# Reading a minibinder interface on Exosporium protein C

An exposed β-strand poses a double problem for a binder. Its backbone needs hydrogen-bond partners in the correct register, while its side chains, here a mixture of greasy and polar groups, need compatible neighbors. The target is Exosporium protein C from Bacillales, possibly a single domain of it, and the binder has 92 residues. The structures and outcomes here are all computational predictions, and none has been measured experimentally.

Target sequence: MATLVTGPIENNISGGSRPTQQVSIQIVNSDPTNTSTVLIQGYVLNRTRALYVLQSVSLNPGQVFSQMYFADLNGFEFVFTTSGTAANSTEVSVWGKSSSGQLVTAHRIVLHELTTTAT

Starting binder: GVKSVLIYRDENGNLVAKLRDENGKIVMQVIMDENGKVLKAEISENKEDRKEFVEMLKEILENPEKFGLEKTDPETKEKILEYLKKLKKILQ

Predicted complex (target, then binder):
Amino acid sequence: MATLVTGPIENNISGGSRPTQQVSIQIVNSDPTNTSTVLIQGYVLNRTRALYVLQSVSLNPGQVFSQMYFADLNGFEFVFTTSGTAANSTEVSVWGKSSSGQLVTAHRIVLHELTTTAT
Amino acid sequence: GVKSVLIYRDENGNLVAKLRDENGKIVMQVIMDENGKVLKAEISENKEDRKEFVEMLKEILENPEKFGLEKTDPETKEKILEYLKKLKKILQ
């Protein structure tokens, strides 16, 4: 089991719109025989930390999962918890995308692992 | 079978539940406004899809800390739990 986080991402209006309009994720299970599960939690950061995405995804061996979430928000944070036999072979990437679907270079999102279990 | 259970708040503040099968098709969708009024309900006639969804809802309601509900603000936690209870009732 691993917990991967984006940390808080600022997305305030700049030049008439928020740079990131959608959050795009990719998940791959590279294990040849075992399954994994990913729990996805998305939070709106607007004076509070409010859960707005809760998703559980099962990935078969070799499977790729892609999802986009609404992110026209002043701030957001995503948390990914991988579990199951293939948890250590399951990888996640997160990207900000503009309204035109282009990658938002200023919001290059790098996940980092939390070593502390939530209480 | 079910591949994905997604519950989220859309851009209009509505609570949306979507259930996707292994092909990525939405097999169930329920949309409620902030007051719990059902705006849309597309419920699978497949009993196994409904059962799987109900079991996931039960797991969340019984173990809210496991699903991040302890990490959100209290008002949002209460709204999500109430939505899940109504959704479970609709599916049963």

At the outset, binder residues K3, V5, I7 and R9 pair backbone to backbone with target S58, S56, L54 and Y52, respectively. A later binder loop and the second helix lie against target T48 through L51. Each variant makes one swap in the incumbent, the best design so far, and is compared with it.

## 1. R9I

Binder R9, in the first strand, pairs with the backbone of target Y52 and rests against that residue. With isoleucine, the modelled interaction gets much stronger, and this variant becomes the incumbent.

I9 makes the same contacts, so they alone cannot explain the gain. Plausibly, a nonpolar side chain that favors strands suits this aromatic neighbor better than a flexible, charged one.

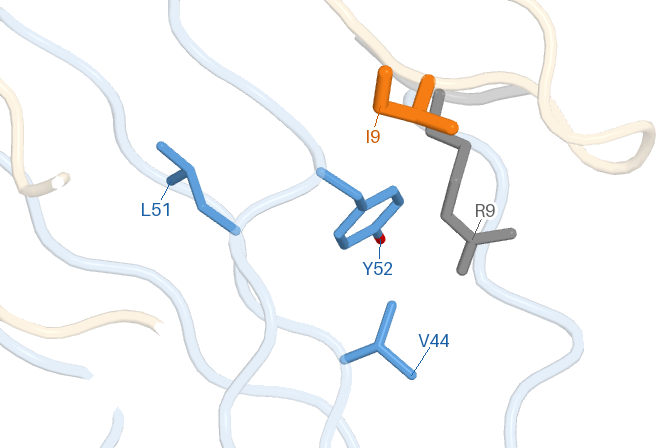
R9I beside target V44, L51 and Y52, with the old side chain gray, the new one orange and target residues blue. The close-ups each come from a single predicted structure, whose polar contacts are dashed; only those that persist from model to model count as bonds in the text.

## 2. S4A

Binder S4, early in the same strand, hydrogen-bonds to target Q55 and touches V57. The alanine variant scores far below the incumbent.

The model cannot place this binder reliably. Removing the hydroxyl may contribute, but without a trustworthy structure the cause stays open.

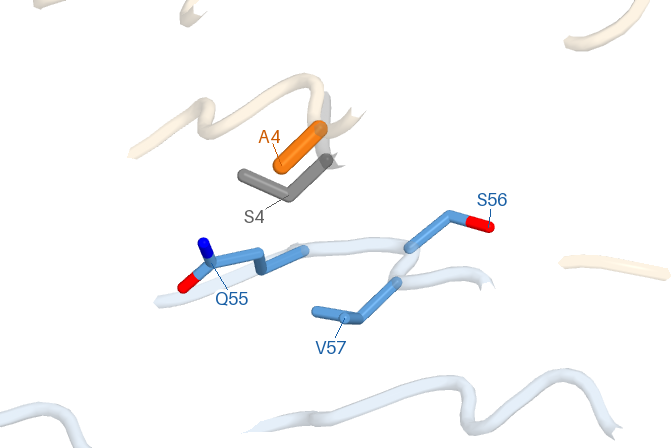
S4A with target Q55, S56 and V57.

## 3. I80R

Binder I80, in the second helix, leans on target L51. Arginine weakens the modelled interaction, so isoleucine stays.

R80 hydrogen-bonds to the L51 backbone but gives up the packing. Nearby contacts rearrange, with binder K71 and T72 losing their bonds to the target R49 backbone while other contacts form. A polar bond probably compensates poorly for lost nonpolar cover over the leucine.

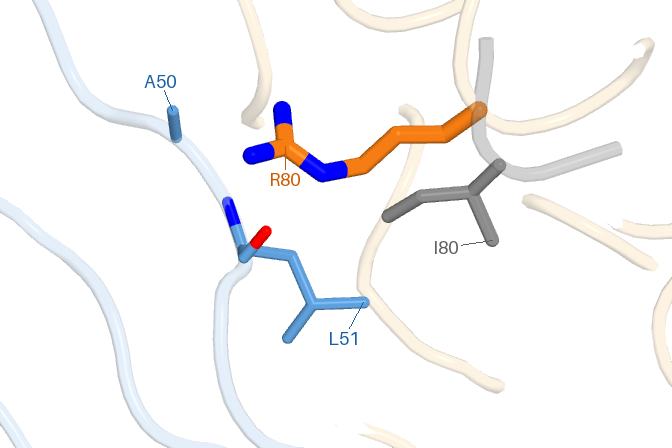
I80R near target A50 and L51.

## 4. V2I

Binder V2, in the opening loop, sits against target Q63 and F65. Isoleucine leaves the modelled interaction about level, and the incumbent stands.

I2 finds no lasting partner, and binder G1, S4 and I60 also lose contacts. This suggests that the packing at position 2 contributes little.

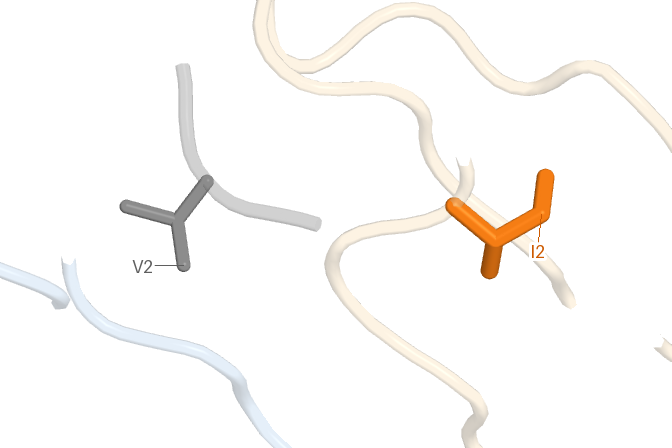
V2I, with the old binder laid onto the new pose and no target residue near enough to draw.

## 5. S4T

Threonine adds a methyl group to binder S4, the partner of target Q55 and V57. The variant falls far below the incumbent and is dropped.

Again, no dependable binding arrangement emerges. Since threonine retains a hydroxyl, that group alone does not secure the complex in this design.

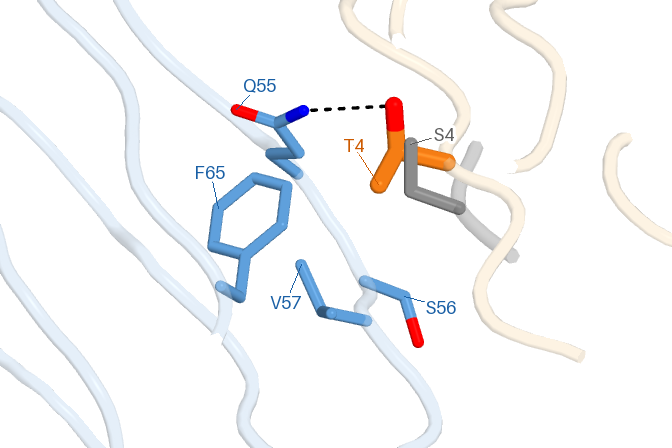
S4T among target Q55, S56, V57 and F65.

## 6. I80W

Binder I80, which contacts target L51, now becomes tryptophan. The modelled interaction gets stronger, and W80 joins I9 in the incumbent.

W80 hydrogen-bonds to the L51 backbone and spreads across target L51, Y52 and L54, while binder T76 also reaches L51. Arginine bonded to that backbone too, so the likely advantage is the broad indole ring, which supplies a donor together with nonpolar cover.

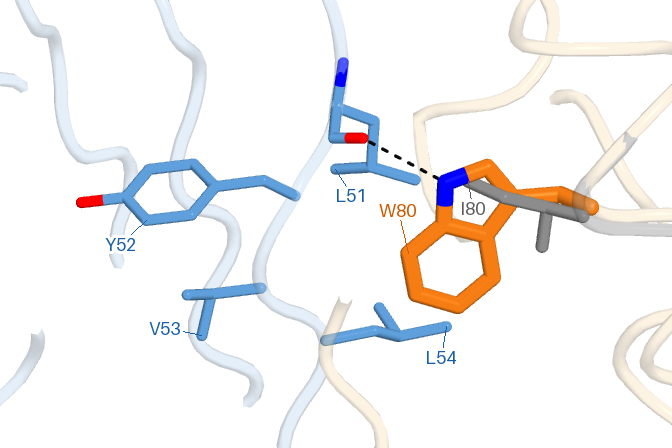
I80W alongside target L51, Y52, V53 and L54.

## 7. I7E

Binder I7 pairs with the backbone of target L54, midway along the strand. Glutamate scores below the incumbent and is not kept.

The backbone pairing survives, so the contacts offer no direct explanation. Glutamate favors strands less than isoleucine does, and holding its charge near a leucine may be costly.

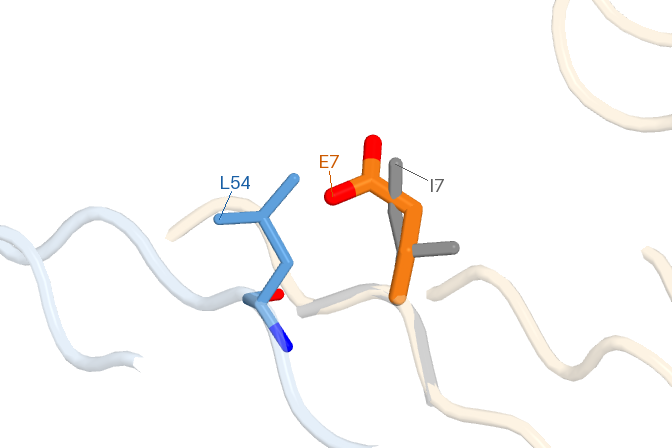
I7E next to target L54.

## 8. Y8K

Binder strand residue Y8 lies against target V53. Lysine makes little difference to the modelled interaction, and tyrosine remains.

K8 still touches V53. Its methylene chain can probably stand in for the ring at this contact.

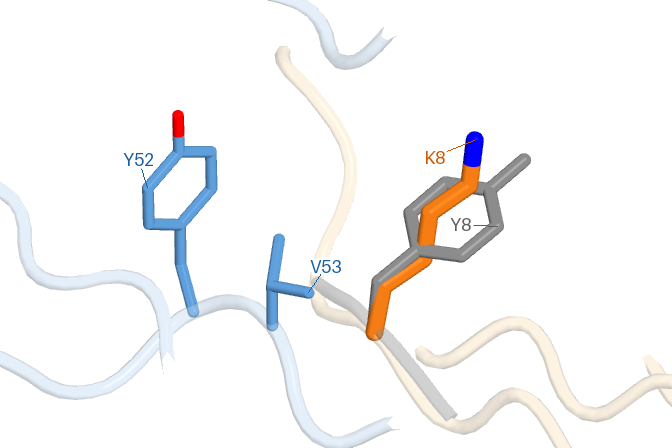
Y8K with target Y52 and V53.

## 9. M56E

Binder M56, in the first helix, touches the target's S56. The glutamate variant scores about even with the incumbent, which is retained.

E56 has no persistent contact with the target, so methionine's contribution appears dispensable.

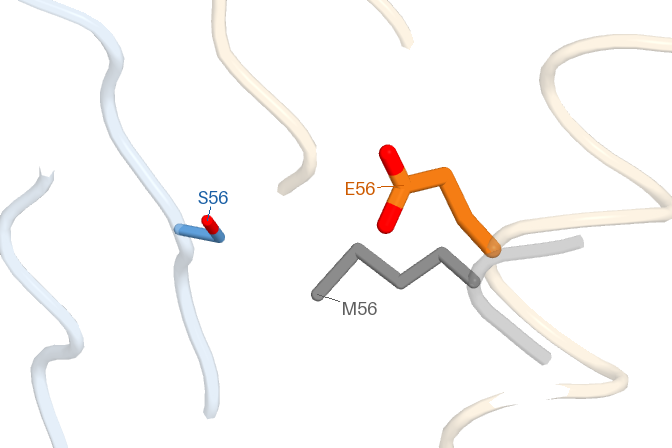
Binder swap M56E near target S56.

## 10. E11T

Binder E11, in the loop after the first strand, rests on target F70. With threonine, the modelled interaction holds steady and the incumbent is unchanged.

T11 still meets F70, suggesting that the charge is unnecessary. The bond from binder S4 to target Q55 disappears without evident cost.

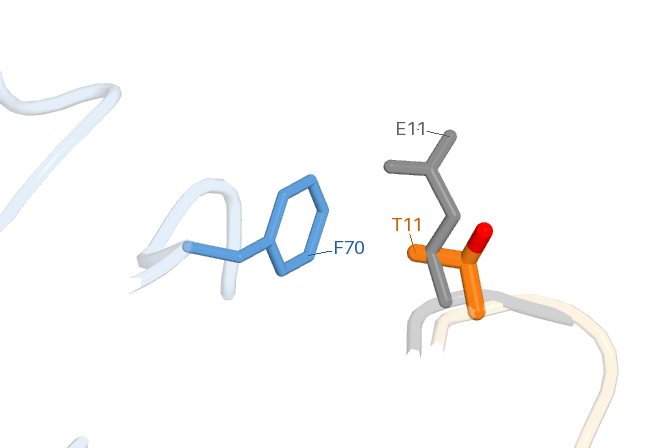
E11T beside target F70.

## 11. I9M

Binder I9 both pairs with and lies against target Y52. Methionine scores roughly the same, so I9 stays.

M9 preserves both interactions. Because methionine has no β-branch, the earlier gain more likely reflects replacing arginine with something nonpolar than isoleucine's particular shape.

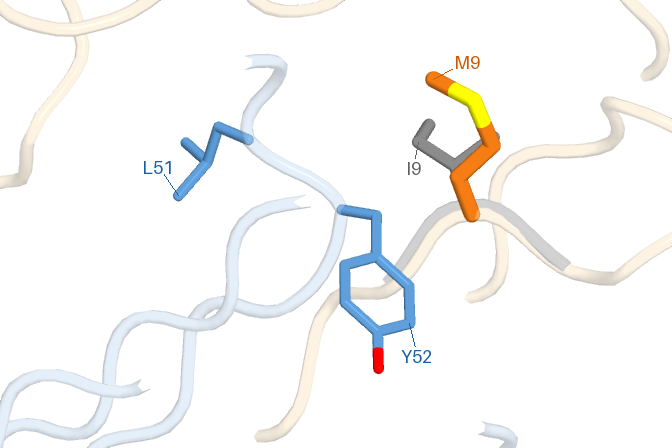
I9M with target L51 and Y52.

## 12. V5P

Binder V5, which pairs with the backbone of target S56, becomes proline. The modelled interaction gets weaker, and the swap is discarded.

A backbone bond to S56 persists, but binder G1, V2 and S4 lose contacts with target Q63, F65 and Q55, respectively. Proline lacks an amide hydrogen and restricts the backbone, which probably disturbs this end of the strand.

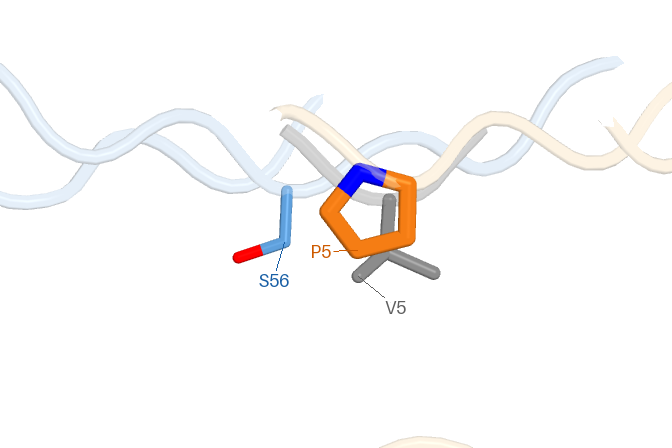
V5P next to target S56.

## 13. E11V

Valine replaces binder E11, the loop residue on target F70. This variant scores on a par with the incumbent and does not displace it.

V11 keeps the F70 contact. Elsewhere, binder G68 gains a backbone bond to target Y43, and S4 loses its bond to Q55. Extra hydrophobicity at position 11 seems to earn nothing.

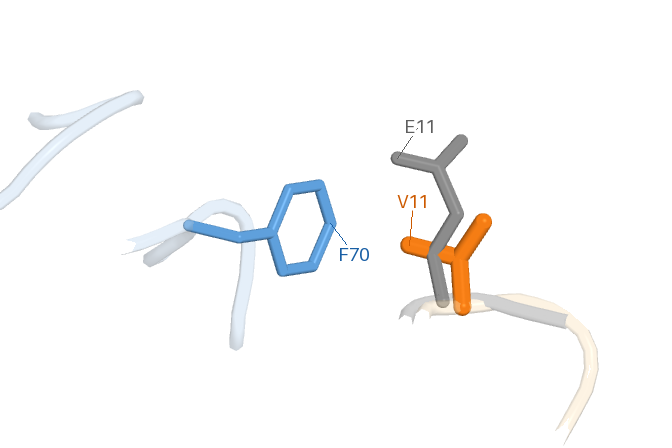
E11V beside target F70.

## 14. S4T

Binder S4, still contacting target Q55 and V57, again becomes threonine, now with W80 present. The modelled interaction is essentially unchanged, and serine is retained.

T4 keeps both contacts and adds a hydrogen bond to the target S56 backbone. The same swap was very costly in variant 5, which differs only at position 80. Perhaps tryptophan anchors the complex enough to tolerate it, or the earlier result partly reflects modelling uncertainty.

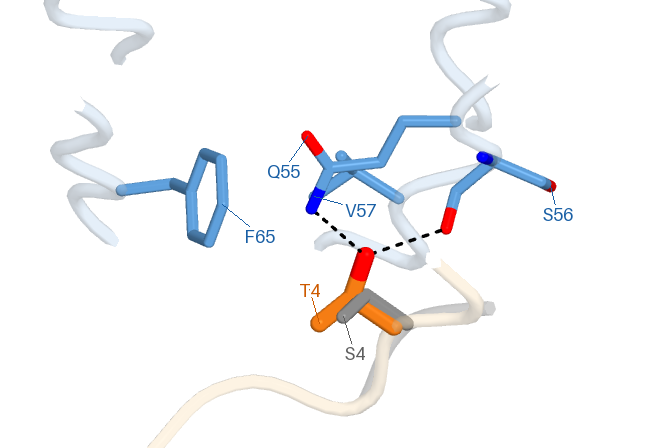
S4T among target Q55, S56, V57 and F65.

## 15. E11Q

Glutamine removes the charge from binder E11 while keeping a similar shape beside target F70. The variant scores level with the incumbent, so glutamate stays.

Q11 also rests on F70. Charged, polar and nonpolar residues all seem to serve here.

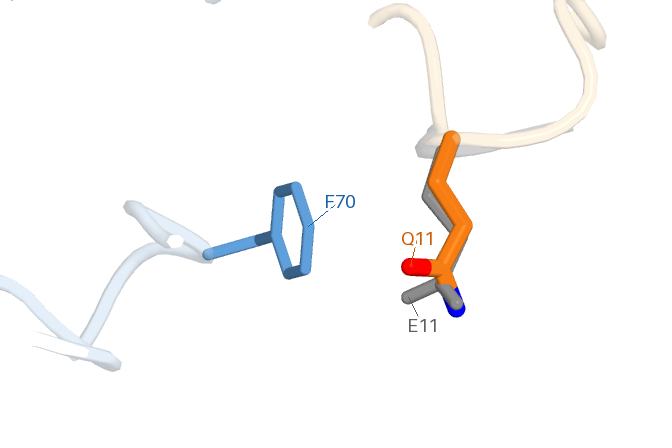
E11Q beside target F70.

## 16. V5L

Binder V5, the backbone partner of target S56, becomes leucine. No appreciable change in the modelled interaction follows, and valine remains.

L5 maintains the pairing, although binder M56 loses touch with target S56. Taken with the proline result, this suggests that position 5 depends more on an ordinary backbone than on exact side-chain size.

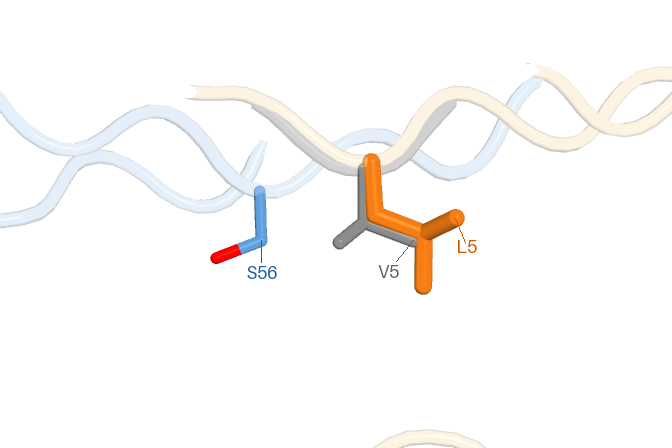
V5L next to target S56.

## 17. K71E

Binder loop residue K71 makes a backbone hydrogen bond to target R49. Reversing its charge leaves the modelled interaction about where it was, and the incumbent holds.

E71 keeps that bond, forms a salt bridge with R49 and touches target Y43. Binder F67 gains a backbone bond to target Q41, while the S4 bond to Q55 goes. The salt bridge may barely repay the cost of pulling its charges away from water.

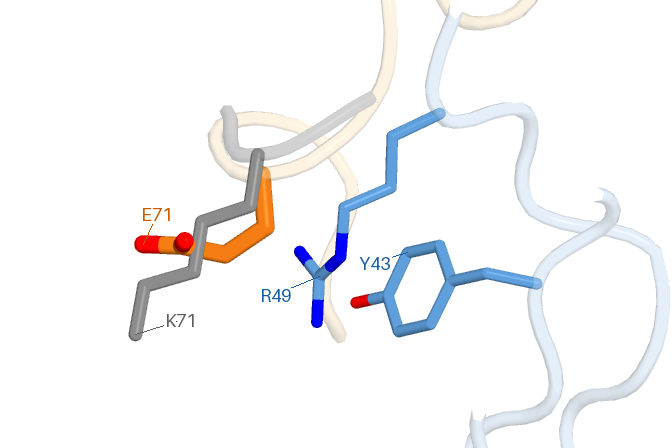
K71E with target Y43 and R49.

## The resulting design

The best design is variant 6, carrying R9I and I80W. Its modelled interaction is far stronger than that of the starting binder, and its interface is predicted with confidence.

Final sequence: GVKSVLIYIDENGNLVAKLRDENGKIVMQVIMDENGKVLKAEISENKEDRKEFVEMLKEILENPEKFGLEKTDPETKEKWLEYLKKLKKILQ

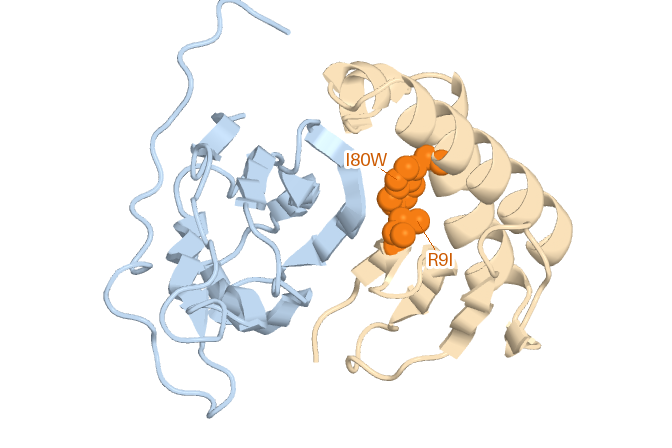
The whole final complex, with the target pale blue, the binder pale orange and the side chains that differ from the start as orange spheres.

## What this target wants from a binder

The predictions favor a binder strand that pairs with target Y52 through S58, supported by nonpolar side chains. Position 9 does well with isoleucine or methionine beside Y52, and position 7 prefers isoleucine to glutamate. Position 5 accepts valine or leucine. Serine is the safest choice at position 4, where threonine is tolerated only alongside W80.

Beyond the strand, the predictions favor tryptophan at position 80, covering target L51, Y52 and L54 while bonding to the L51 backbone. Binder I60, F67, L69, T72, D73 and T76 also line the interface, but were not varied. Positions 2, 8, 11, 56 and 71 tolerate the swaps tried.

The modelled results argue against arginine at 9 or 80, glutamate at 7, proline at 5 and alanine at 4. They also caution against valuing a hydrogen bond or salt bridge for its own sake, since adding one need not strengthen predicted binding.